Researcher: The target is a protein from Exiguobacterium containing an RNA polymerase alpha subunit C-terminal domain. The site is a mostly helical surface, and the binder is a nanobody, numbered sequentially along its chain.

Target sequence: MQKRAETDLFLVLAKPAQRALSEHGVTTLQMLETYREDELLQWHGIGPSSIPKLRQLLAEQGLTFHT

Starting nanobody: QVQLQESGGGLEQPGGSLRLSCATSGVTVSNYNMGWYRQAPGKQRELVATFLKIGLIGYADFVEGRFTISRDNAKNTVYLQMNGLRPEDTAVYYCHALKLLPGTSDAYEYWGQGTQVTVSS

The predicted pose of the binder on its target:
Amino acid sequence: MQKRAETDLFLVLAKPAQRALSEHGVTTLQMLETYREDELLQWHGIGPSSIPKLRQLLAEQGLTFHT
Amino acid sequence: QVQLQESGGGLEQPGGSLRLSCATSGVTVSNYNMGWYRQAPGKQRELVATFLKIGLIGYADFVEGRFTISRDNAKNTVYLQMNGLRPEDTAVYYCHALKLLPGTSDAYEYWGQGTQVTVSS
């Protein structure tokens, strides 16, 4: 699996959300398992519309946000 | 065998339109994350648009609303409608198919041979 190919999946998010993920060093979907959804919502650039998209991306790979 | 065959490239004037097609065989497009990349001479290949398996769509900033990606599952084909073409859109455009494998770091990844788009300056 190539790191670039996973970050290319984030293209479906709004640009502020893409920048927020990059600024927090999130380069794989698996890294998102260490965060709760409410933690991400505190990041500048992550709005409520980003969470359902990220949830869908995670679920396709059998992953979930931290509970 | 997997084949991604692009077509529809060519020479256009600024402001013109082209429609790229990516006919696929050996994969079912609805099971893959499909995308268009482009590479201009002397530049790195860059993502233009993506149509994920799950139906989410994304565009690079430089697209600025001018291009539209679409997927026709019945024809097993992905399209890129390119309007408002500019000289900086000149590049080889590649179709890309990606299937990530859950629970592993492995993936199936395929590229087409590319189609040339040239926009006169």

How do they meet?

Modeller: All structures and binding effects here are computational predictions, with no experimental measurements behind them. The nanobody's framework, CDR1 and CDR2 cover target Asp8, Leu9, Leu11, Val12 and Lys15. CDR2 also reaches target Lys53, Gln56 and Glu60, while CDR3 rests against target Gln61.

Researcher: Nanobody Gly58, in CDR2, grazes target Leu11 and Val12. Is predicted binding worse or better with Gly58Ser?

Modeller: Much worse, so the starting design stays. The variant has no reliable docked arrangement. There may be no room for a side chain beside these hydrophobic residues, or the backbone may need glycine's flexibility.

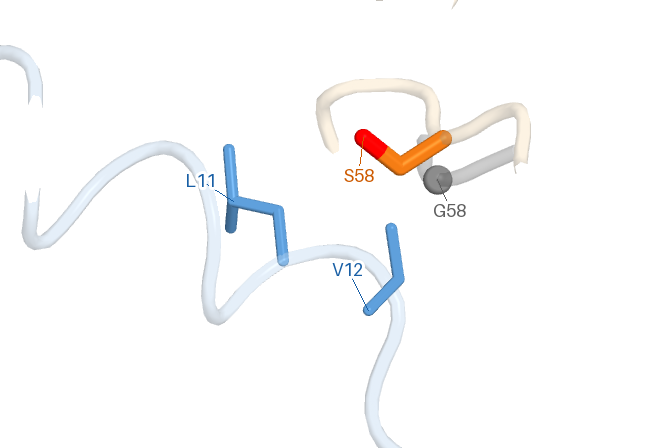
Gly58Ser near target Leu11 and Val12, with the old residue in gray, the new one in orange and target residues in blue. The close-ups each come from a single predicted structure, whose polar contacts are dashed; the text follows the consensus of the predictions, so the two can differ.

Researcher: Leu56 in CDR2 lies against target Val12 and Lys53, while Ala107 in CDR3 has no lasting contact. Do Leu56Tyr and Ala107Ser together render the binder less effective?

Modeller: No, more effective in the prediction, and both carry forward. Tyr56 keeps the same partners, Ser107 stays unengaged, and nanobody Leu52 gains contact with target Leu57. An aromatic ring may cover the valine and the lysine's hydrocarbon stem better, but neither mutation is tested alone.

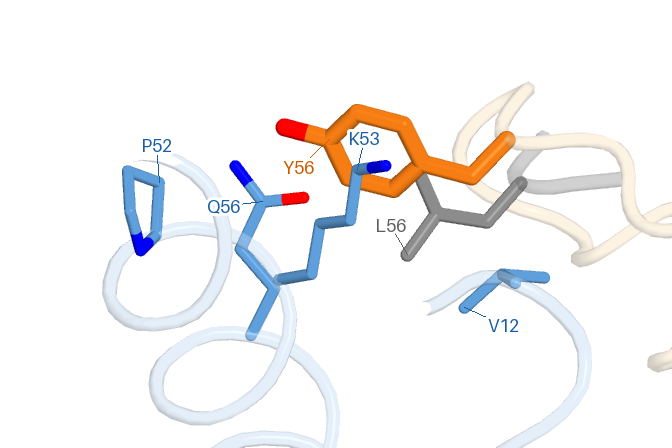
Leu56Tyr with target Val12, Pro52, Lys53 and Gln56.

Researcher: Ile54 in CDR2 leans on target Gln56. Is Ile54Thr harmful or helpful to the complex?

Modeller: It is predicted to help, and joins the best design so far. Thr54 still leans on target Gln56. A smaller, more polar side chain probably suits the glutamine better, although no new hydrogen bond appears.

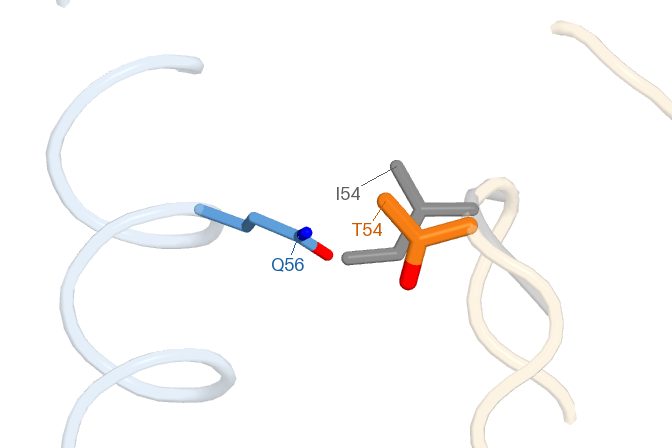
Ile54Thr beside target Gln56.

Researcher: Pro102 in CDR3 brushes target Glu60, Gln61 and Gly62. How would you characterise the outcome of Pro102Val?

Modeller: Predicted binding is severely impaired, and the variant is dropped. Val102 makes no lasting contact. Nanobody Leu100 loses its backbone hydrogen bond to target Glu60, while nanobody Asp106 gains a salt bridge with target Lys3. In this sequence, the loop seems to shift without proline's constraint.

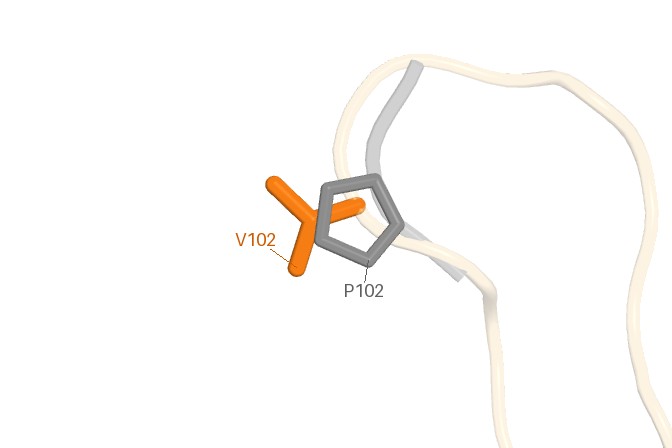
Pro102Val, with the old binder laid onto the new pose and no target residue close enough to draw.

Researcher: Tyr59 in CDR2 skims target Leu11, and Ser105 in CDR3 makes a backbone hydrogen bond to target Gln2. Is it true that Tyr59Ile with Ser105Lys would leave binding unaffected?

Modeller: Yes, it is expected to be essentially unaffected, and neither is kept. Ile59 also skims target Leu11, and Lys105 hydrogen-bonds to target Gln30 instead. Exchanging one peripheral polar contact for another may gain little.

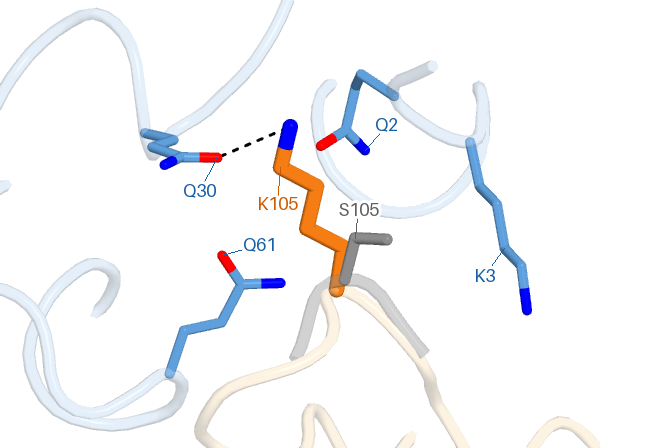
Ser105Lys with target Gln2, Lys3, Gln30 and Gln61.

Researcher: Ile57 in CDR2 lightly touches target Val12, and Pro102 still brushes target Glu60, Gln61 and Gly62. Would Ile57Thr combined with Pro102Val be a gain or a loss?

Modeller: A predicted gain, and both enter the best design so far. Thr57 remains marginal to target Val12, but Val102 now settles against target Gln61 and Gly62. The gain comes despite losing nanobody Lys53's salt bridge and nanobody Leu100's backbone hydrogen bond, both to target Glu60. Since Pro102Val alone fares badly, threonine at 57 appears to make the difference, though its own contacts don't show how.

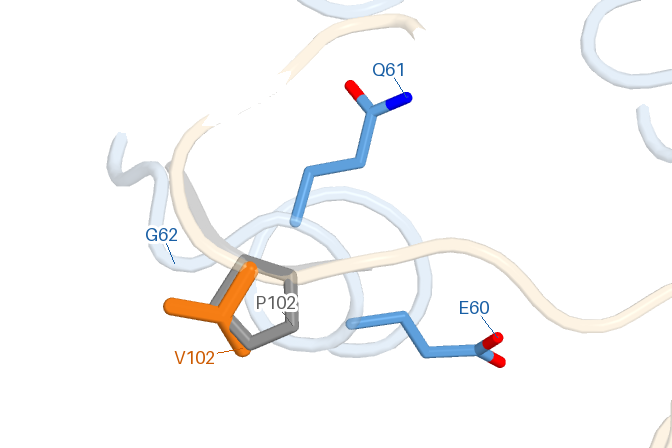
Pro102Val with target Glu60, Gln61 and Gly62.

Researcher: In this design, Tyr59 makes a backbone hydrogen bond to target Lys15, and Thr104 in CDR3 grazes target Gln61. Is binding worse or better with Tyr59Phe and Thr104Ser?

Modeller: Neither; the prediction is about the same, so both are left out. Phe59 retains the backbone bond, which needs no side-chain hydroxyl, and Ser104 still grazes target Gln61. Nanobody Val102 loses contact with target Gly62, apparently at little cost.

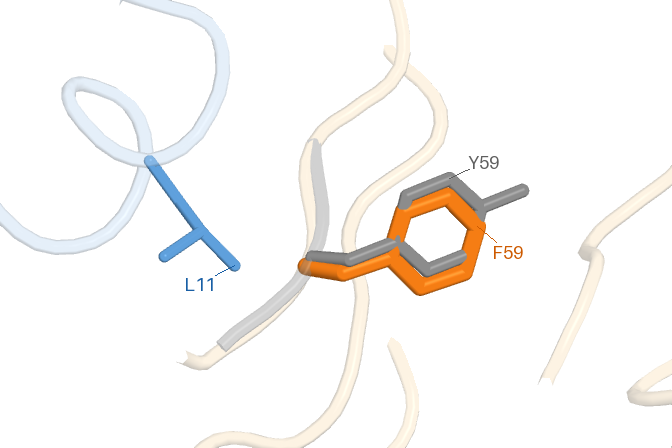
Tyr59Phe near target Leu11.

Researcher: In CDR3, Leu101 brushes target Glu60 and Gln61, and Ser105 brushes target Lys3, Glu6 and Gln61. Do Leu101Pro and Ser105His make the binder less effective?

Modeller: Yes, less effective as modelled, and they are discarded. Pro101 presses against target Gln61, while His105 has no stable contact. Nanobody Leu100 regains its backbone bond to target Glu60, but nanobody Gly103 loses its backbone-to-backbone hydrogen bond with target Gln61, and Val102 leaves target Gly62. Proline may reshape the loop, although histidine could contribute.

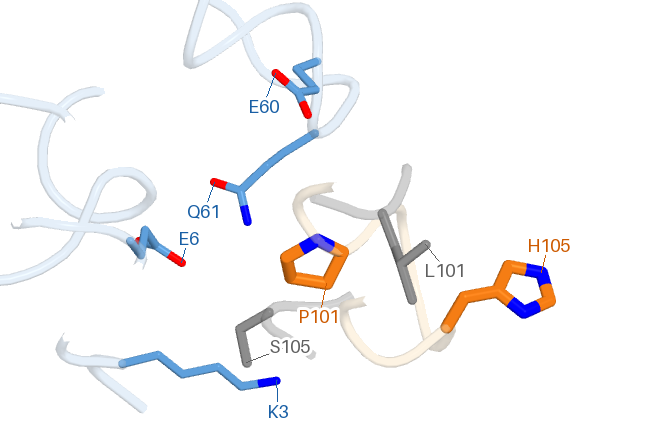
Leu101Pro and Ser105His with target Lys3, Glu6, Glu60 and Gln61.

Researcher: Leu98 in CDR3 nestles against target Ala5 and Leu9. Is Leu98Tyr harmful or helpful?

Modeller: Very harmful in the prediction, so leucine stays. No dependable complex emerges. Tyrosine is probably too bulky for a hydrophobic spot that leucine fits.

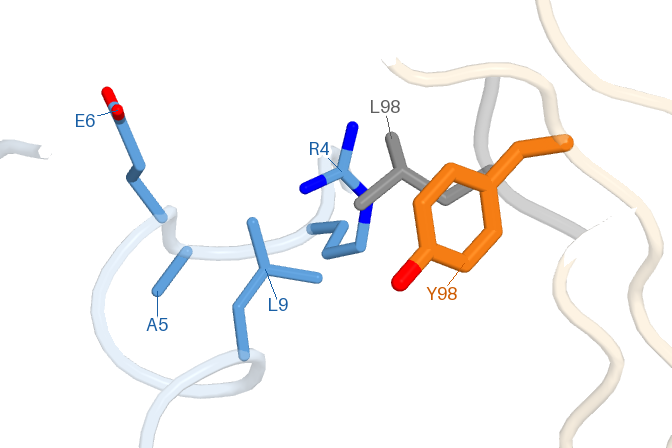
Leu98Tyr with target Arg4, Ala5, Glu6 and Leu9.

Researcher: Leu101 lightly touches target Glu60 and Gln61, and Gly103 has that backbone bond with target Gln61. Characterise the outcome of Leu101Ile with Gly103Ser.

Modeller: Computed binding is greatly impaired, and neither is adopted. Ile101 only skims target Gln2 and Gln61, and Ser103 makes no lasting contact. Nanobody Asn33 loses its hydrogen bond to target Glu60, Leu100 pulls away from that glutamate, and Val102 leaves target Gly62. Replacing glycine or branching the side chain near the backbone at 101 could each distort the loop.

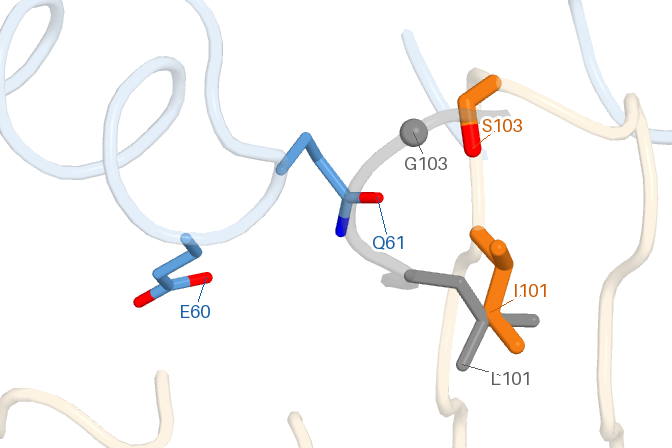
Leu101Ile and Gly103Ser with target Glu60 and Gln61.

Researcher: Leu100 in CDR3 sits against target Leu9, Glu60 and Gln61. Would Leu100Glu leave binding unaffected?

Modeller: No, predicted binding drops sharply, and leucine is retained. The variant cannot be placed on the target with confidence. Glutamate would put a negative charge beside both hydrophobic Leu9 and acidic Glu60 on the target, a likely double penalty.

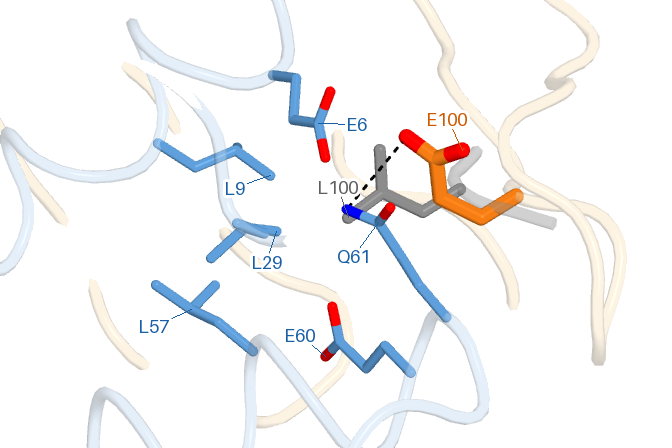
Leu100Glu with target Leu9, Leu57, Glu60 and Gln61 among its neighbours.

Researcher: Thr57 grazes target Val12, and Asp106 in CDR3 has no persistent contact. Would Thr57Ile with Asp106Gln be a gain or a loss?

Modeller: A large predicted loss, so neither carries forward. Ile57 still grazes target Val12. Nanobody Gln106 and Ser105 gain backbone hydrogen bonds to target Gln2, while Val102 loses target Gly62. This restores the pairing of Ile57 and Val102 that fares badly earlier, suggesting again that the valine needs Thr57, though Asp106Gln may share responsibility.

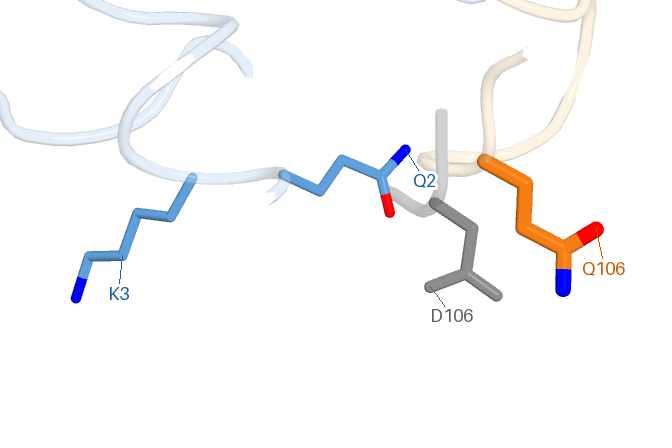
Asp106Gln with target Gln2 and Lys3.

Researcher: Back to Leu98, against target Ala5 and Leu9. Is binding worse or better with Leu98Asp?

Modeller: Far worse by prediction, and it is set aside. Nanobody Asp98 and Asp106 form salt bridges with target Arg4 and Lys3 respectively, and Ser107 hydrogen-bonds to target Arg4. However, nanobody Asn33 and Leu52 both lose target Leu9, and Val102 loses target Gly62. The new polar contacts apparently cannot repay the lost hydrophobic packing. Together with the tyrosine result, this suggests that both size and nonpolar character matter here.

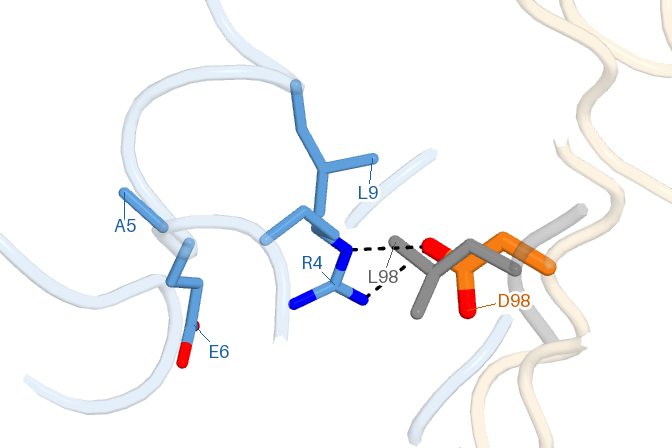
Leu98Asp with target Arg4, Ala5, Glu6 and Leu9.

Researcher: In CDR2, nanobody Lys53 lies along target Glu60, and Tyr56 covers target Val12 and the target's own Lys53. Do Lys53His and Tyr56Met render the binder less effective?

Modeller: Yes, far less effective in the model, and both are rejected. No trustworthy binding arrangement remains. Histidine gives up lysine's reach and dependable positive charge near the glutamate, and methionine removes a broad ring. Either could be responsible.

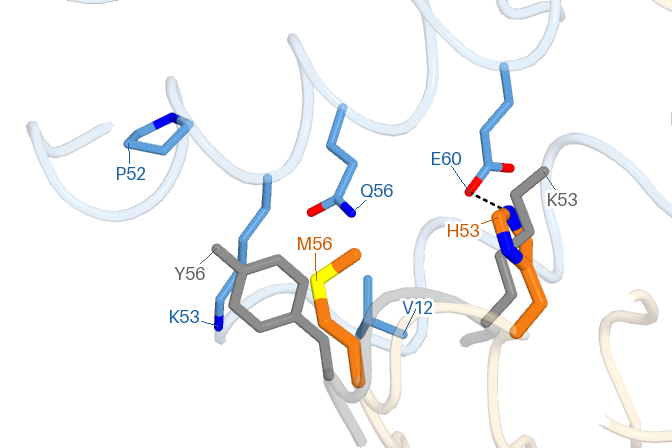
Lys53His and Tyr56Met with target Val12, Pro52, Lys53, Gln56 and Glu60.

Researcher: Thr54 rests on target Gln56, and Leu101 brushes target Glu60 and Gln61. Is Thr54His with Leu101Tyr harmful or helpful?

Modeller: It is expected to be strongly harmful, so the best design so far stands. Both new residues keep the old partners, but nanobody Gly103 loses its backbone bond with target Gln61. That bond disappears in every variant altering Leu101, suggesting that leucine supports the loop, although each includes a second mutation. Histidine may also be too large at 54.

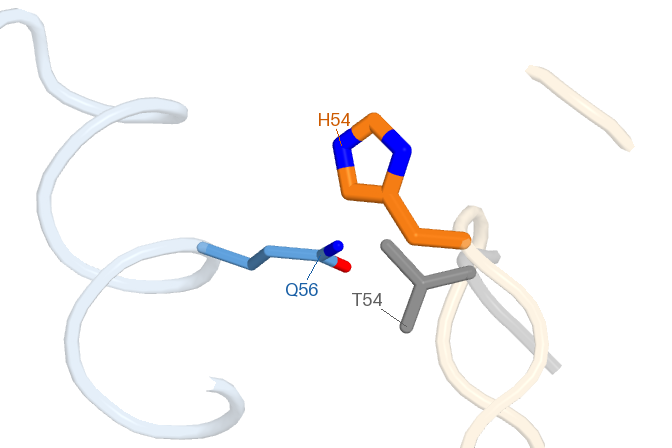
Thr54His beside target Gln56.

Researcher: With Thr54 still against target Gln56, how would you characterise Thr54Ile alone?

Modeller: Predicted binding is impaired, and threonine stays. Ile54 touches the same glutamine, so contacts alone don't explain the difference. Threonine beats isoleucine in both backgrounds, supporting a preference for a small polar residue.

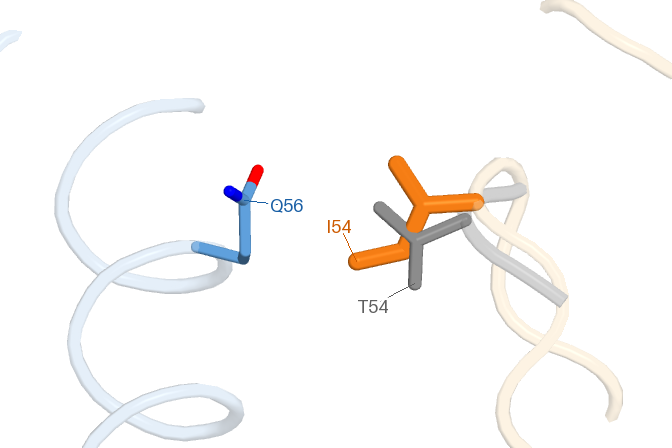
Thr54Ile beside target Gln56.

Researcher: Which design is best overall?

Modeller: The one carrying Ile54Thr, Leu56Tyr, Ile57Thr, Pro102Val and Ala107Ser. It is predicted to bind far better than the start, with a confidently modelled interface.

Final nanobody: QVQLQESGGGLEQPGGSLRLSCATSGVTVSNYNMGWYRQAPGKQRELVATFLKTGYTGYADFVEGRFTISRDNAKNTVYLQMNGLRPEDTAVYYCHALKLLVGTSDSYEYWGQGTQVTVSS

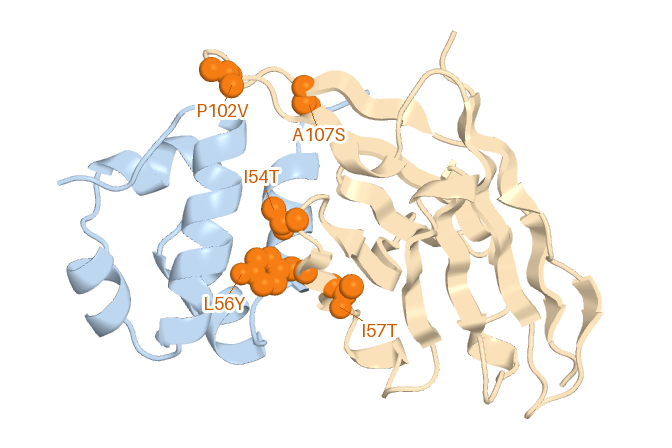
The final complex, with the target in pale blue, the binder in pale orange and side chains that differ from the start as orange spheres.

Researcher: What does this target want from a binder?

Modeller: The predictions favor hydrophobic cover for target Ala5, Leu9, Leu11 and Val12, supplied by nanobody Leu47, Thr50, Leu52, Tyr56, Leu98 and Leu100, with room left by Gly58. Around this, nanobody Tyr37 hydrogen-bonds to target Asp8, Asp61 pairs with target Lys15, and Asn33 and Lys53 meet target Glu60. Of these polar positions, only 53 is varied, and never alone.

They also favor small, polar threonine at nanobody position 54 beside target Gln56, and a CDR3 that holds its backbone against target Gln61 through Gly103, probably supported by Leu101. Val102 is favored only alongside Thr57, while positions 59 and 104 seem tolerant of the changes tried.

The predictions argue against serine at 58, a bulky ring at 98, negative charge at 98 or 100, and trading the packing around target Leu9 for peripheral salt bridges.